The target is a barstar (barnase inhibitor) domain-containing protein from Bacteroidota.

Target sequence: MTILNSTNNQDFPFEWVNLDFFPDSKGSRYEIYLNKNNNLLEDLLQMFRSLFQSVDNNIKIYNYSWWDFCLDTWDIENDDYNYELTGKSNESKAYLKMLQSSFIEKDYSGICTCNDWNKFLPLVLTCILTHQAPYSPLFFNTEEDFFFYFHHTGSIGFYHNSERTSVKKIMSIAEREYRIVAYPPPC

Starting binder sequence: MLSSRKYFDSLSGNEKKKVYLHMKFYSLRYSYLAAEASSEDNDEEKEKIIDELKKLADYIVKYGLEDDLEEVVEILKEVFGIDLNQ

Co-folded model of the target and the binder:
């Protein structure tokens, strides 16, 4: 079983989201911070499980370009992308090997489903936390009308457009077990 | 951190190279600090990172980006001993 499956759906589904500048999106915007930062990777993995495990079968991932995720794929001299593994960081190689083994096409833009969060998340988060990747993929649940992404400083940006059951549960856990900040800040 | 890959692709000329070199420097610096913090013998890894920082410095000079990346140039000299005027 592959870690990812491409869905052939190229569109991020939320009309209320501004993909070029998230703060211009509609809906409600929050940042969820870790309380302790002993090990950012392990702590973010635990936060994902704590907030999202009840809906993780319904969470899909969007990326505008899956193969261009890591900085090592851009060739500054030729202004072009290069996917040869030689000379790339270990983190970039591991991520690219995951794409190869999941049969994700090099030009694929769009939505994937995840079959193994325990393998996928460490690979992606390691790239984000080590600054090999300049942005996070977007994680979203269409039925519960929310999306989120990871920040390299050890937080999750969380957005929703309605307070459905899963959103209320996620917010309750975030308020109880983590530090959540709304944007714009309350007065 | 970049807002999206689409934004990066919309850049052209030296602005794109500046953004790339800034982000790459930040990545290499974090890898070096991680290697220093490890209790393992990481001398080979540190040497590789220094070689990559020297290549990055060469690109800054090649594309005339010293003023645009002034903070990076200062850190390369002060912390890593890499002087772009060599």
């Amino acid at each position: 079983m592959t870690i990812l499956n491409s869905t052939n759906n190229q569109d991020f589904p939320f009309e209320w989201v501004n993909l070029d500048f998230f703060p211009d999106s509609k809906g409600s915007r929050y940042e969820i911070y870790l309380n302790k930062n002993n090990n950012l990777l392990e702590d973010l993995l635990q936060m994902f499980r704590s907030l999202f495990q009840s809906v993780d079968n319904n969470i899909k991932i969007y990326n505008y370009s899956w193969w261009d995720f890591c900085l090592d794929t851009w060739d500054i001299e030729n202004d072009d992308y290069n996917y040869e593994l030689t000379g790339k960081s270990n983190e970039s190689k591991a991520y690219l090997k995951m794409l190869q083994s999941s049969f994700i096409e090099k030009d694929y833009s769009g939505i994937c489903t995840c079959n193994d969060w325990n393998k996928f998340l460490p690979l992606v988060l390691t790239c984000i936390l080590t600054h090999q990747a300049p942005y996070s993929p977007l994680f979203f649940n269409t039925e519960e009308d929310f999306f989120f992404y990871f920040h390299h400083t050890g937080s999750i940006g969380f957005y929703h457009n309605s307070e459905r059951t899963s959103v209320k549960k996620i917010m309750s856990i975030a308020e109880r077990e983590y530090r959540i900040v709304a944007y714009p800040p309350p007065c | 951190m970049l807002s999206s890959r689409k934004y990066f692709d919309s850049l052209s000329g030296n602005e794109k190279k500046k953004v790339y070199l800034h982000m790459k420097f930040y990545s290499l610096r974090y890898s070096y600090l991680a290697a220093e913090a490890s209790s393992e013998d990481n001398d080979e890894e540190k040497e590789k990172i220094i070689d990559e920082l020297k290549k990055l410095a060469d690109y800054i000079v090649k594309y005339g980006l010293e003023d645009d990346l002034e903070e990076v140039v200062e850190i390369l000299k002060e912390v890593f001993g890499i002087d772009l005027n060599q």

None of these binders has been made or tested, and all structures and binding effects are predictions.

## Trial 1: K16Y

With K16Y in the binder's second helix, predicted affinity for the target stays about the same. The lysine lies against target W74 and forms a salt bridge with target D79. Tyrosine gives up that bridge but keeps W74, reaches target I76 and hydrogen-bonds to target Y81, which may be an even exchange. The starting design remains the best so far.

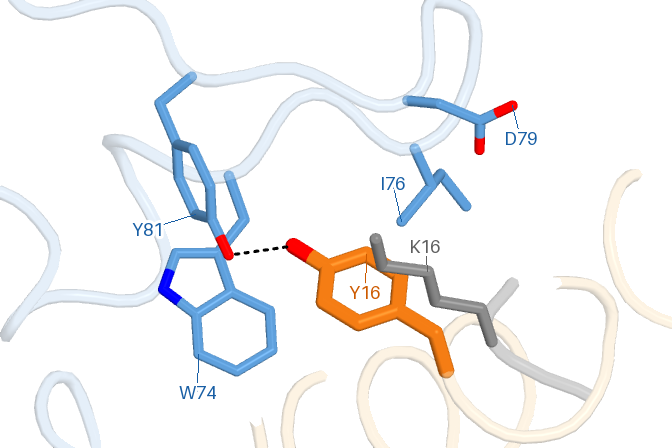
K16Y beside target W74, I76, D79 and Y81, with the old side chain gray, the new one orange and target residues blue. These views use one predicted model apiece and draw its polar contacts as dashes; the description keeps to bonds found in a majority of the models.

## Trial 2: M1W, K6V, F8M

According to the structural model, M1W, K6V and F8M together leave binding essentially unaffected. At the binder's N-terminus, tryptophan retains methionine's contact with target H152 but loses P134 and Y135. In the first helix, position 6 trades target Y64 for L19, while methionine at position 8 still meets target W74, as phenylalanine did. The contacts rearrange without evident benefit, and none of the substitutions is kept.

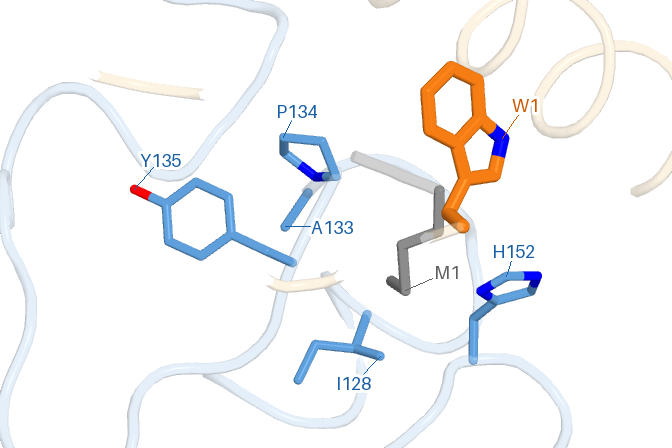
M1W near target P134, Y135 and H152.

## Trial 3: K24L, Y26Q, S31T

With K24L, Y26Q and S31T, all in the second helix, predicted binding weakens. Binder K24 forms a salt bridge with target D72, whereas leucine finds no lasting partner. Binder Q26 meets target H131 more fully than the tyrosine did, and T31 loses serine's marginal contact with target Q132. Leaving an acidic residue without its partner is the likeliest cost, although K24L is not tried alone. The set is dropped.

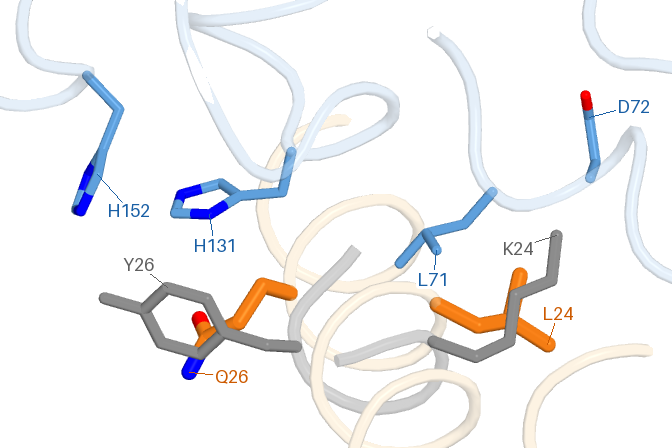
Y26Q and K24L with target L71, D72, H131 and H152.

## Trial 4: K16H

The expected consequence of K16H is weakened binding. Histidine stays against target W74 but, being shorter and mostly uncharged, loses the salt bridge to target D79. The binder shifts, and its K17 takes over that bridge. Tyrosine also gave up the bridge and fared better, so the difference may be that histidine adds no compensating contacts. K16 stays.

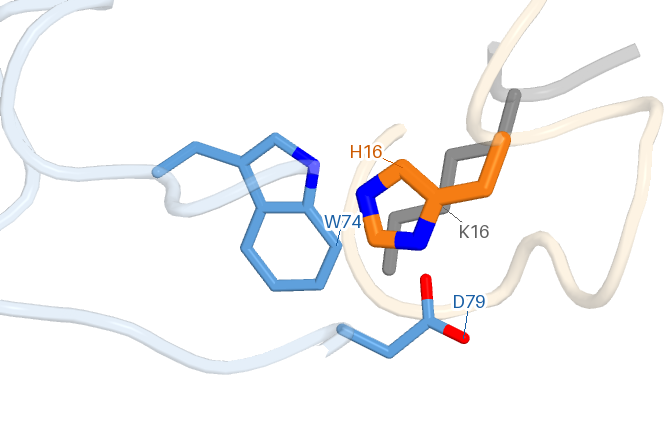
K16H beside target W74 and D79.

## Trial 5: K17I, Y20F, S27A

Prediction places the combination of K17I, Y20F and S27A below the best design so far. In the second helix, I17 still touches target I76, and F20 preserves tyrosine's contacts with target L71, W74 and I76. Binder A27 remains against target H131 but lacks the hydroxyl that hydrogen-bonded to Q132. Binder L21 and Y63 also lose touch with target I76. Any of these losses may contribute, and the substitutions are discarded.

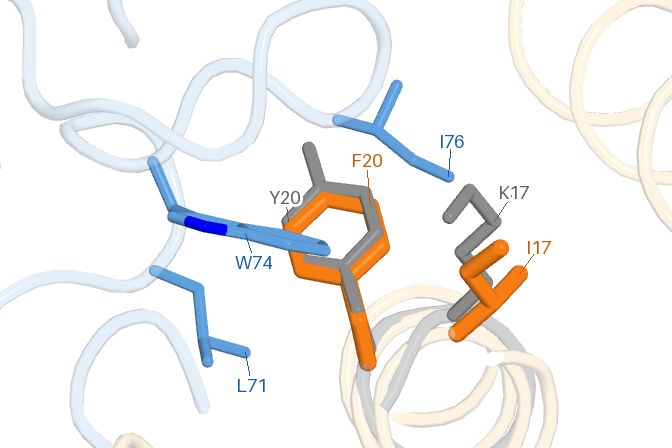
Y20F and K17I with target L71, W74 and I76.

## Trial 6: N14D, A34K, Y59L

Against the best design so far, the variant with N14D, A34K and Y59L is expected to lose on binding. Binder positions 14 and 34 make no sustained target contact before or after. In the third helix, however, binder Y59 rests against target I76 and E77 and hydrogen-bonds to E77, while leucine only grazes E77. Suspicion falls on Y59L, and the set is not kept.

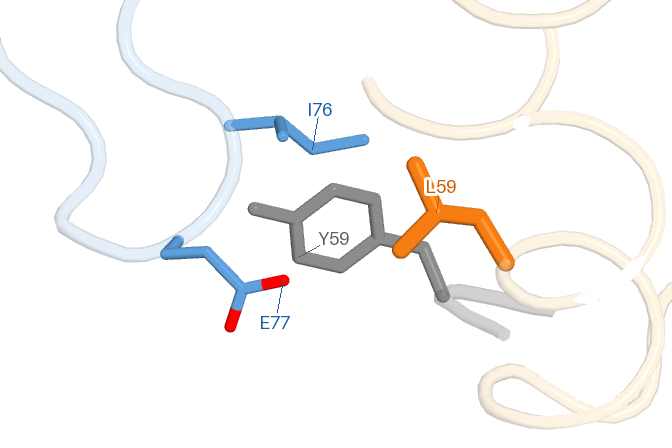
Y59L beside target I76 and E77.

## Trial 7: Y59L

With Y59L alone, affinity for the target is predicted to decrease. Leucine again loses target I76 and the hydrogen bond to E77, and new contacts from binder M1 and R5 do not make up for it. This substitution is therefore enough to lower the prediction. Tyrosine probably suits the site because its ring covers a nonpolar side chain while its hydroxyl can engage the neighboring carboxylate. Y59 stays.

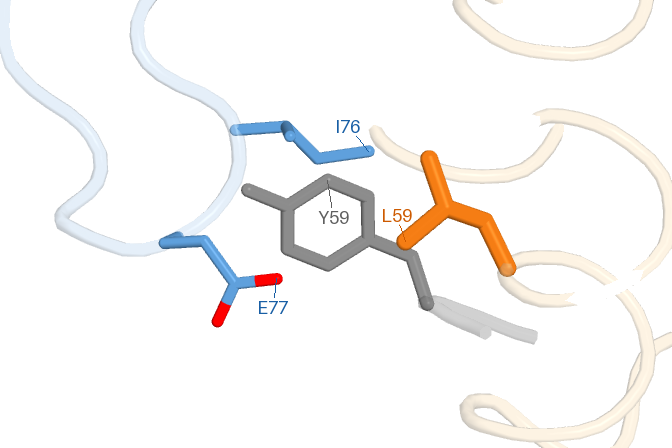
Y59L as a single substitution, with target I76 and E77.

## Trial 8: R5T, K62I, Y63M

According to the structural model, R5T, K62I and Y63M together decrease binding. Binder R5, in the first helix, touches target Y64, S65 and Y135, forms a salt bridge with D68 and hydrogen-bonds to Y81. The short threonine retains only Y64, and binder D9 now sits near the like-charged target D68. In the third helix, I62 loses lysine's salt bridge to target E77, and M63 loses tyrosine's contact with target I76. The blame cannot be apportioned, and all are dropped.

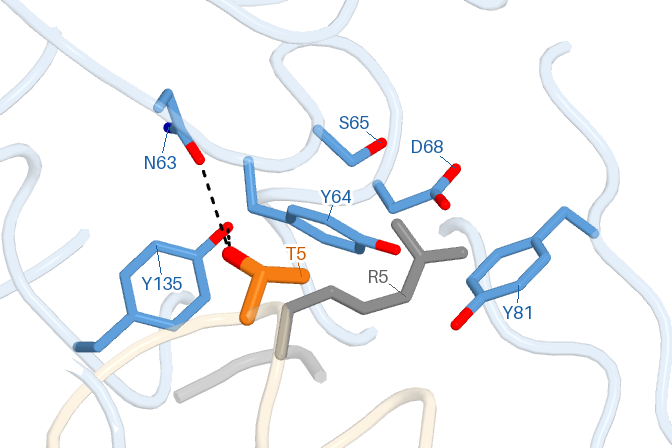
R5T among target Y64, S65, D68, Y81 and Y135.

## Trial 9: R5K

With R5K, predicted binding improves greatly. Lysine keeps the salt bridge to target D68, the hydrogen bond to Y81 and the contacts with Y64 and Y135, though it no longer touches S65. Elsewhere, the binder's N-terminus rearranges, its K16 loses the bridge to target D79, and its Y20 loses target L71. These contacts do not explain so large a gain. Perhaps the slimmer lysine fits among the tyrosines more easily while supplying the same charge. This variant becomes the best design so far.

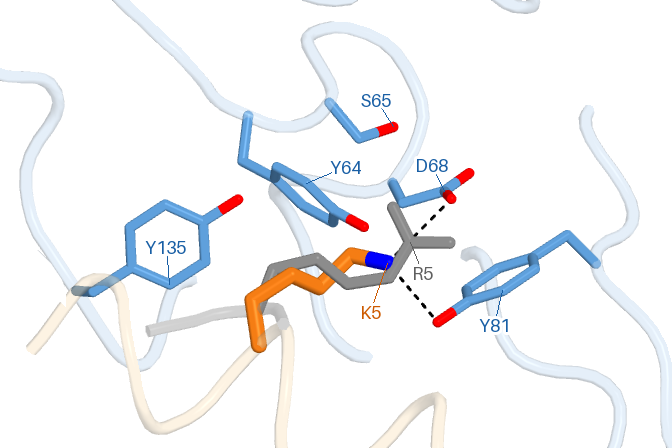
R5K among target Y64, S65, D68, Y81 and Y135.

## Trial 10: H22E, Y26L, S31H

The expected consequence of H22E, Y26L and S31H is strengthened binding. In the second helix, L26 settles against target H131, which the tyrosine was not reliably touching. Binder H31 reaches farther than serine, lying against target T130 and hydrogen-bonding to E91. Binder S27 also gains a hydrogen bond to the target's T130 backbone, while position 22 stays out of contact. A better-seated helix is a plausible explanation, though no substitution can take individual credit. All three are carried forward.

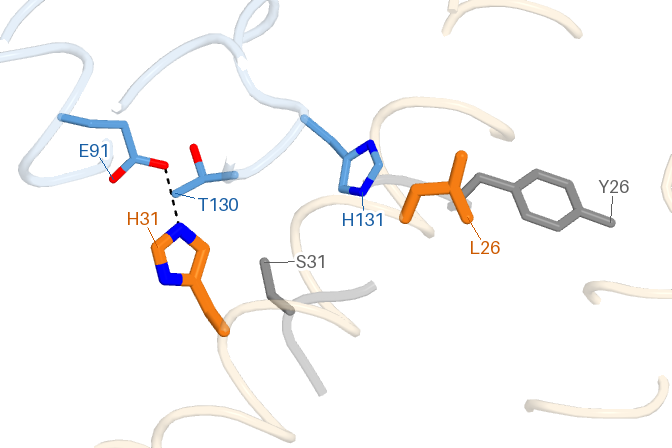
S31H and Y26L with target E91, T130 and H131.

## Trial 11: M1N

Prediction places M1N level with the best design so far. The binder's terminal methionine touches target P134, Y135 and H152, and asparagine holds none of these contacts. Their loss has no evident cost, which suggests that this probably mobile end contributes little despite appearing in the interface. M1 is retained.

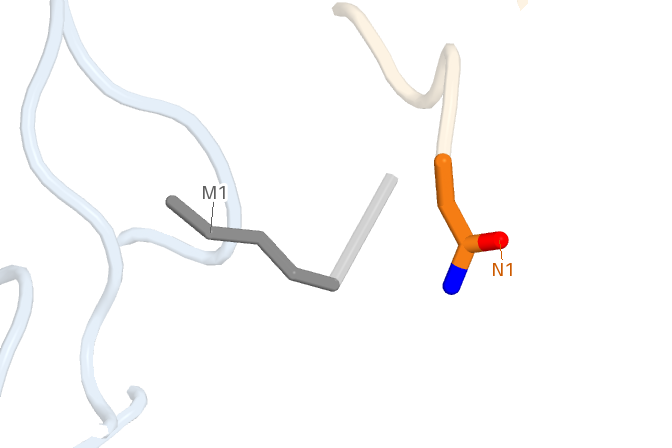
M1N, with the old binder laid onto the new pose and no target residue close enough to be drawn.

## Trial 12: M1F, Y59N, Y63L

Against the best design so far, the variant with M1F, Y59N and Y63L is predicted to bind less well. Binder F1 only brushes target H152. In the third helix, N59 loses target I76 and the hydrogen bond to E77, and L63 also falls away from I76. Since position 1 tolerated losing its contacts, removal of the tyrosines is the more probable cause. Asparagine is polar but apparently too short to stand in for Y59. The set is discarded.

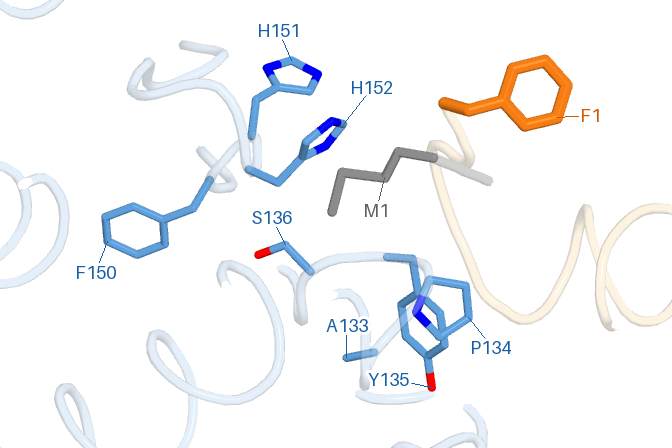
M1F near target P134, Y135 and H152.

## Trial 13: K16E, Y20L, Y59I

With K16E, Y20L and Y59I, affinity for the target is expected to decrease. Binder E16 loses target W74 and places a negative charge near target D79. Binder L20 keeps target W74 and I76 but falls short of L71, and I59 touches target E77 without the hydrogen bond or the I76 contact. Charge repulsion and thinner coverage of the nonpolar patch could both contribute. None is kept.

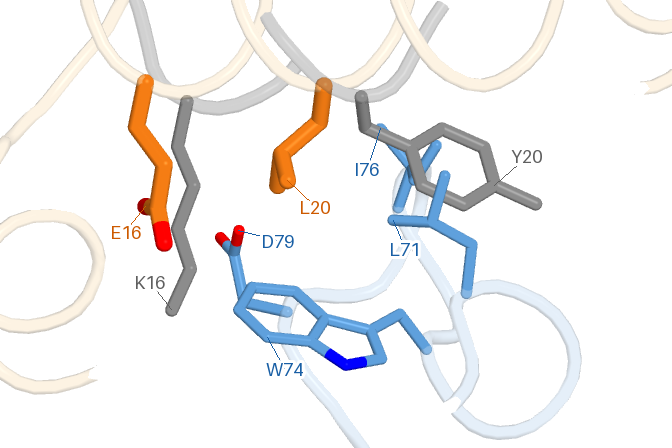
Y20L and K16E with target L71, W74, I76 and D79.

## Trial 14: G13L, M23Y, E52D

According to the structural model, G13L, M23Y and E52D together increase binding. In the second helix, leucine gives position 13 a side chain that reaches target W74 and D79, where glycine made no steady contact. Binder Y23 keeps methionine's contacts with target L71 and P134 and adds H131. Binder F8 now also meets target L71, and S27 hydrogen-bonds to target Q132. Position 52, in the third helix, stays clear of the target. Fuller packing probably accounts for the gain, and all three are carried forward.

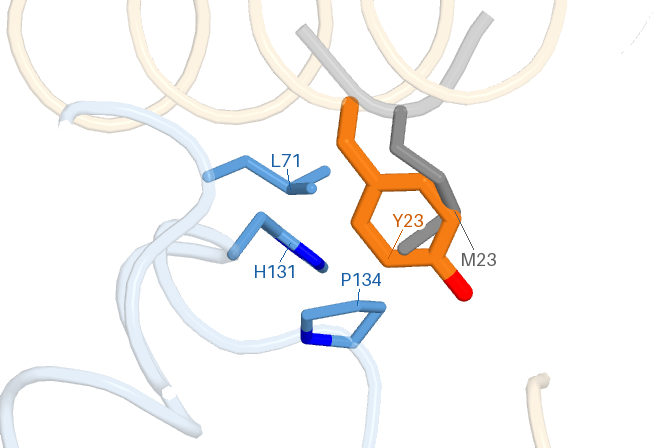
M23Y with target L71, H131 and P134.

## Trial 15: K5R, L13G, Y23M

With K5R, L13G and Y23M, which restore starting residues, predicted binding weakens. Arginine stays near target Y64, D68 and Y135, but here lacks lysine's salt bridge to D68 and hydrogen bond to Y81. Binder G13 loses target W74 and D79, and M23 loses target H131. The result agrees with the earlier gains without separating their contributions. K5, L13 and Y23 stay.

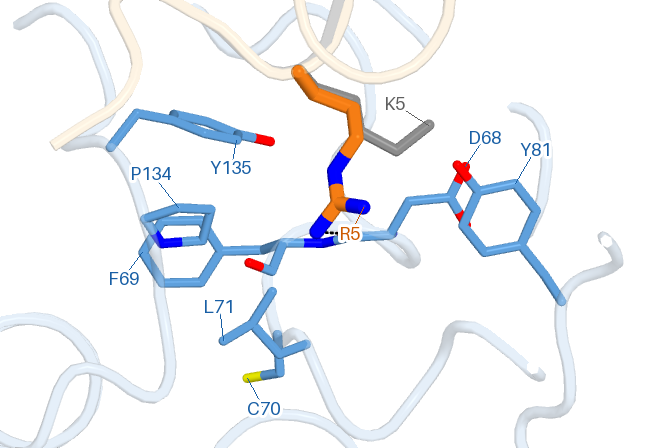
K5R near target D68, Y81 and Y135.

## Trial 16: F8L, L13A, L21R

The expected consequence of F8L, L13A and L21R is greatly weakened binding. The variant cannot be placed on the target with confidence, so its contacts are unknown. Before substitution, binder F8 meets target L71 and W74, L13 meets target W74 and D79, and L21 meets target I76. Shrinking the first two and putting a charge at the third plausibly undermines the same nonpolar patch from several sides. The set is dropped.

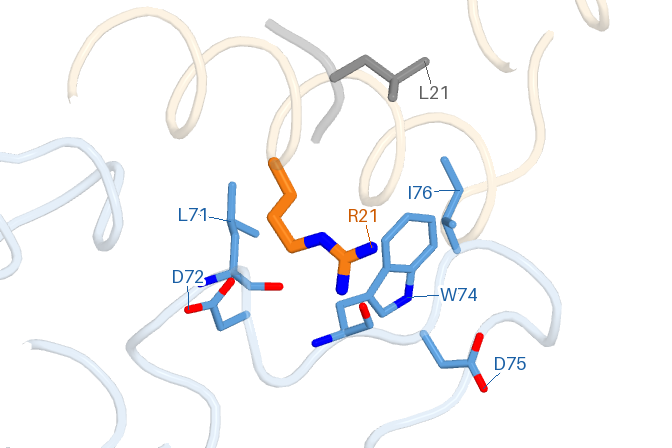
L21R near target L71, D72, W74 and I76, with the variant laid onto the earlier design's pose.

## Trial 17: M1R, F8L, Y30N

Prediction places M1R, F8L and Y30N together far below the best design so far. Binder R1 has no stable partner, but the methionine was only just touching target P134. Binder L8 loses target L71 and merely skims W74 and P134. In the second helix, N30 hardly reaches target L129 and T130, where tyrosine rested. Binder L13 also loses target W74, and hydrogen bonds from binder L2 and D9 disappear. F8L is common to both large declines, which implicates it without isolating it. None is kept.

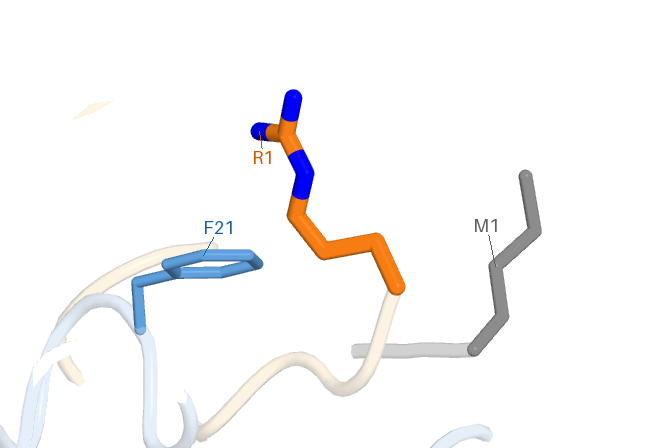
M1R near target F21, with the old binder laid onto the new pose.

## Trial 18: D9E

Against the best design so far, D9E is predicted to tie on binding. In the first helix, aspartate hydrogen-bonds to target Y81. The longer glutamate loses that bond and approaches the negative charge of target D68, while binder K5 gains a hydrogen bond to that residue's backbone. These effects may offset each other, and D9 stays.

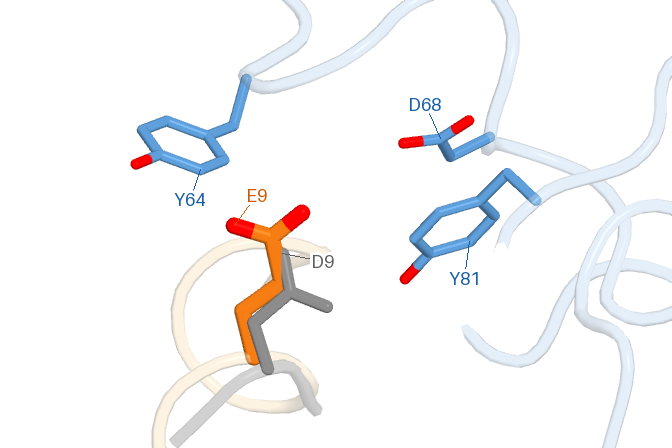
D9E with target Y64, D68 and Y81.

## The final design

The best design overall comes from trial 14. It carries R5K, G13L, H22E, M23Y, Y26L, S31H and E52D, and is predicted to bind far better than the starting design, with a confidently modelled interface.

Final binder sequence: MLSSKKYFDSLSLNEKKKVYLEYKFLSLRYHYLAAEASSEDNDEEKEKIIDDLKKLADYIVKYGLEDDLEEVVEILKEVFGIDLNQ

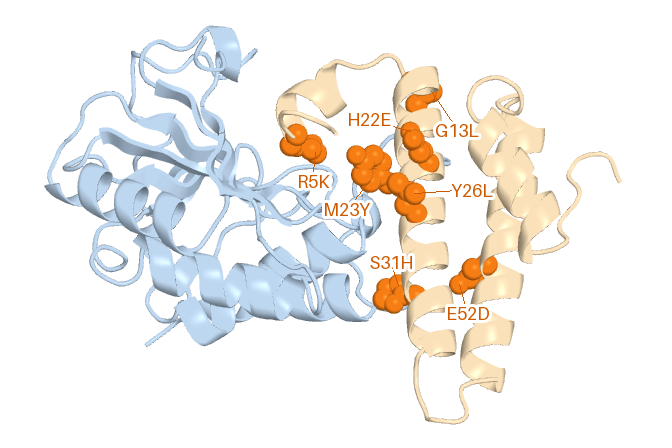
The final complex, with the target pale blue, the binder pale orange and side chains that differ from the start as orange spheres.

## What the target wants

The predictions favor generous coverage of target L71, W74 and I76. Binder F8, L13, Y20, L21, Y23 and Y63 supply it with aromatic and large aliphatic side chains, although much of the evidence comes from grouped substitutions. At binder position 59, tyrosine is preferred, covering target I76 while hydrogen-bonding to E77.

Around this patch, the predictions favor positive partners for the target's acidic residues. The clearest preference is lysine over arginine at binder position 5, facing target D68 and Y81. Binder K24 pairs with target D72, and K16 with target D79, although tyrosine does about as well at position 16.

Farther along the second helix, the favored arrangement sets binder Y23 and L26 against target H131, and Y30 against target L129 and T130. Binder S27 and H31 add hydrogen bonds, the serine to target T130 and Q132 and the histidine to target E91. The side chain at binder position 1 appears to matter little.

The models argue against shrinking the side chains over the nonpolar patch, particularly F8 and Y59, and against removing the positive charges facing target D68 and D72. They also discourage histidine at binder position 16 and, less certainly, an acidic residue there or a charged one at position 21.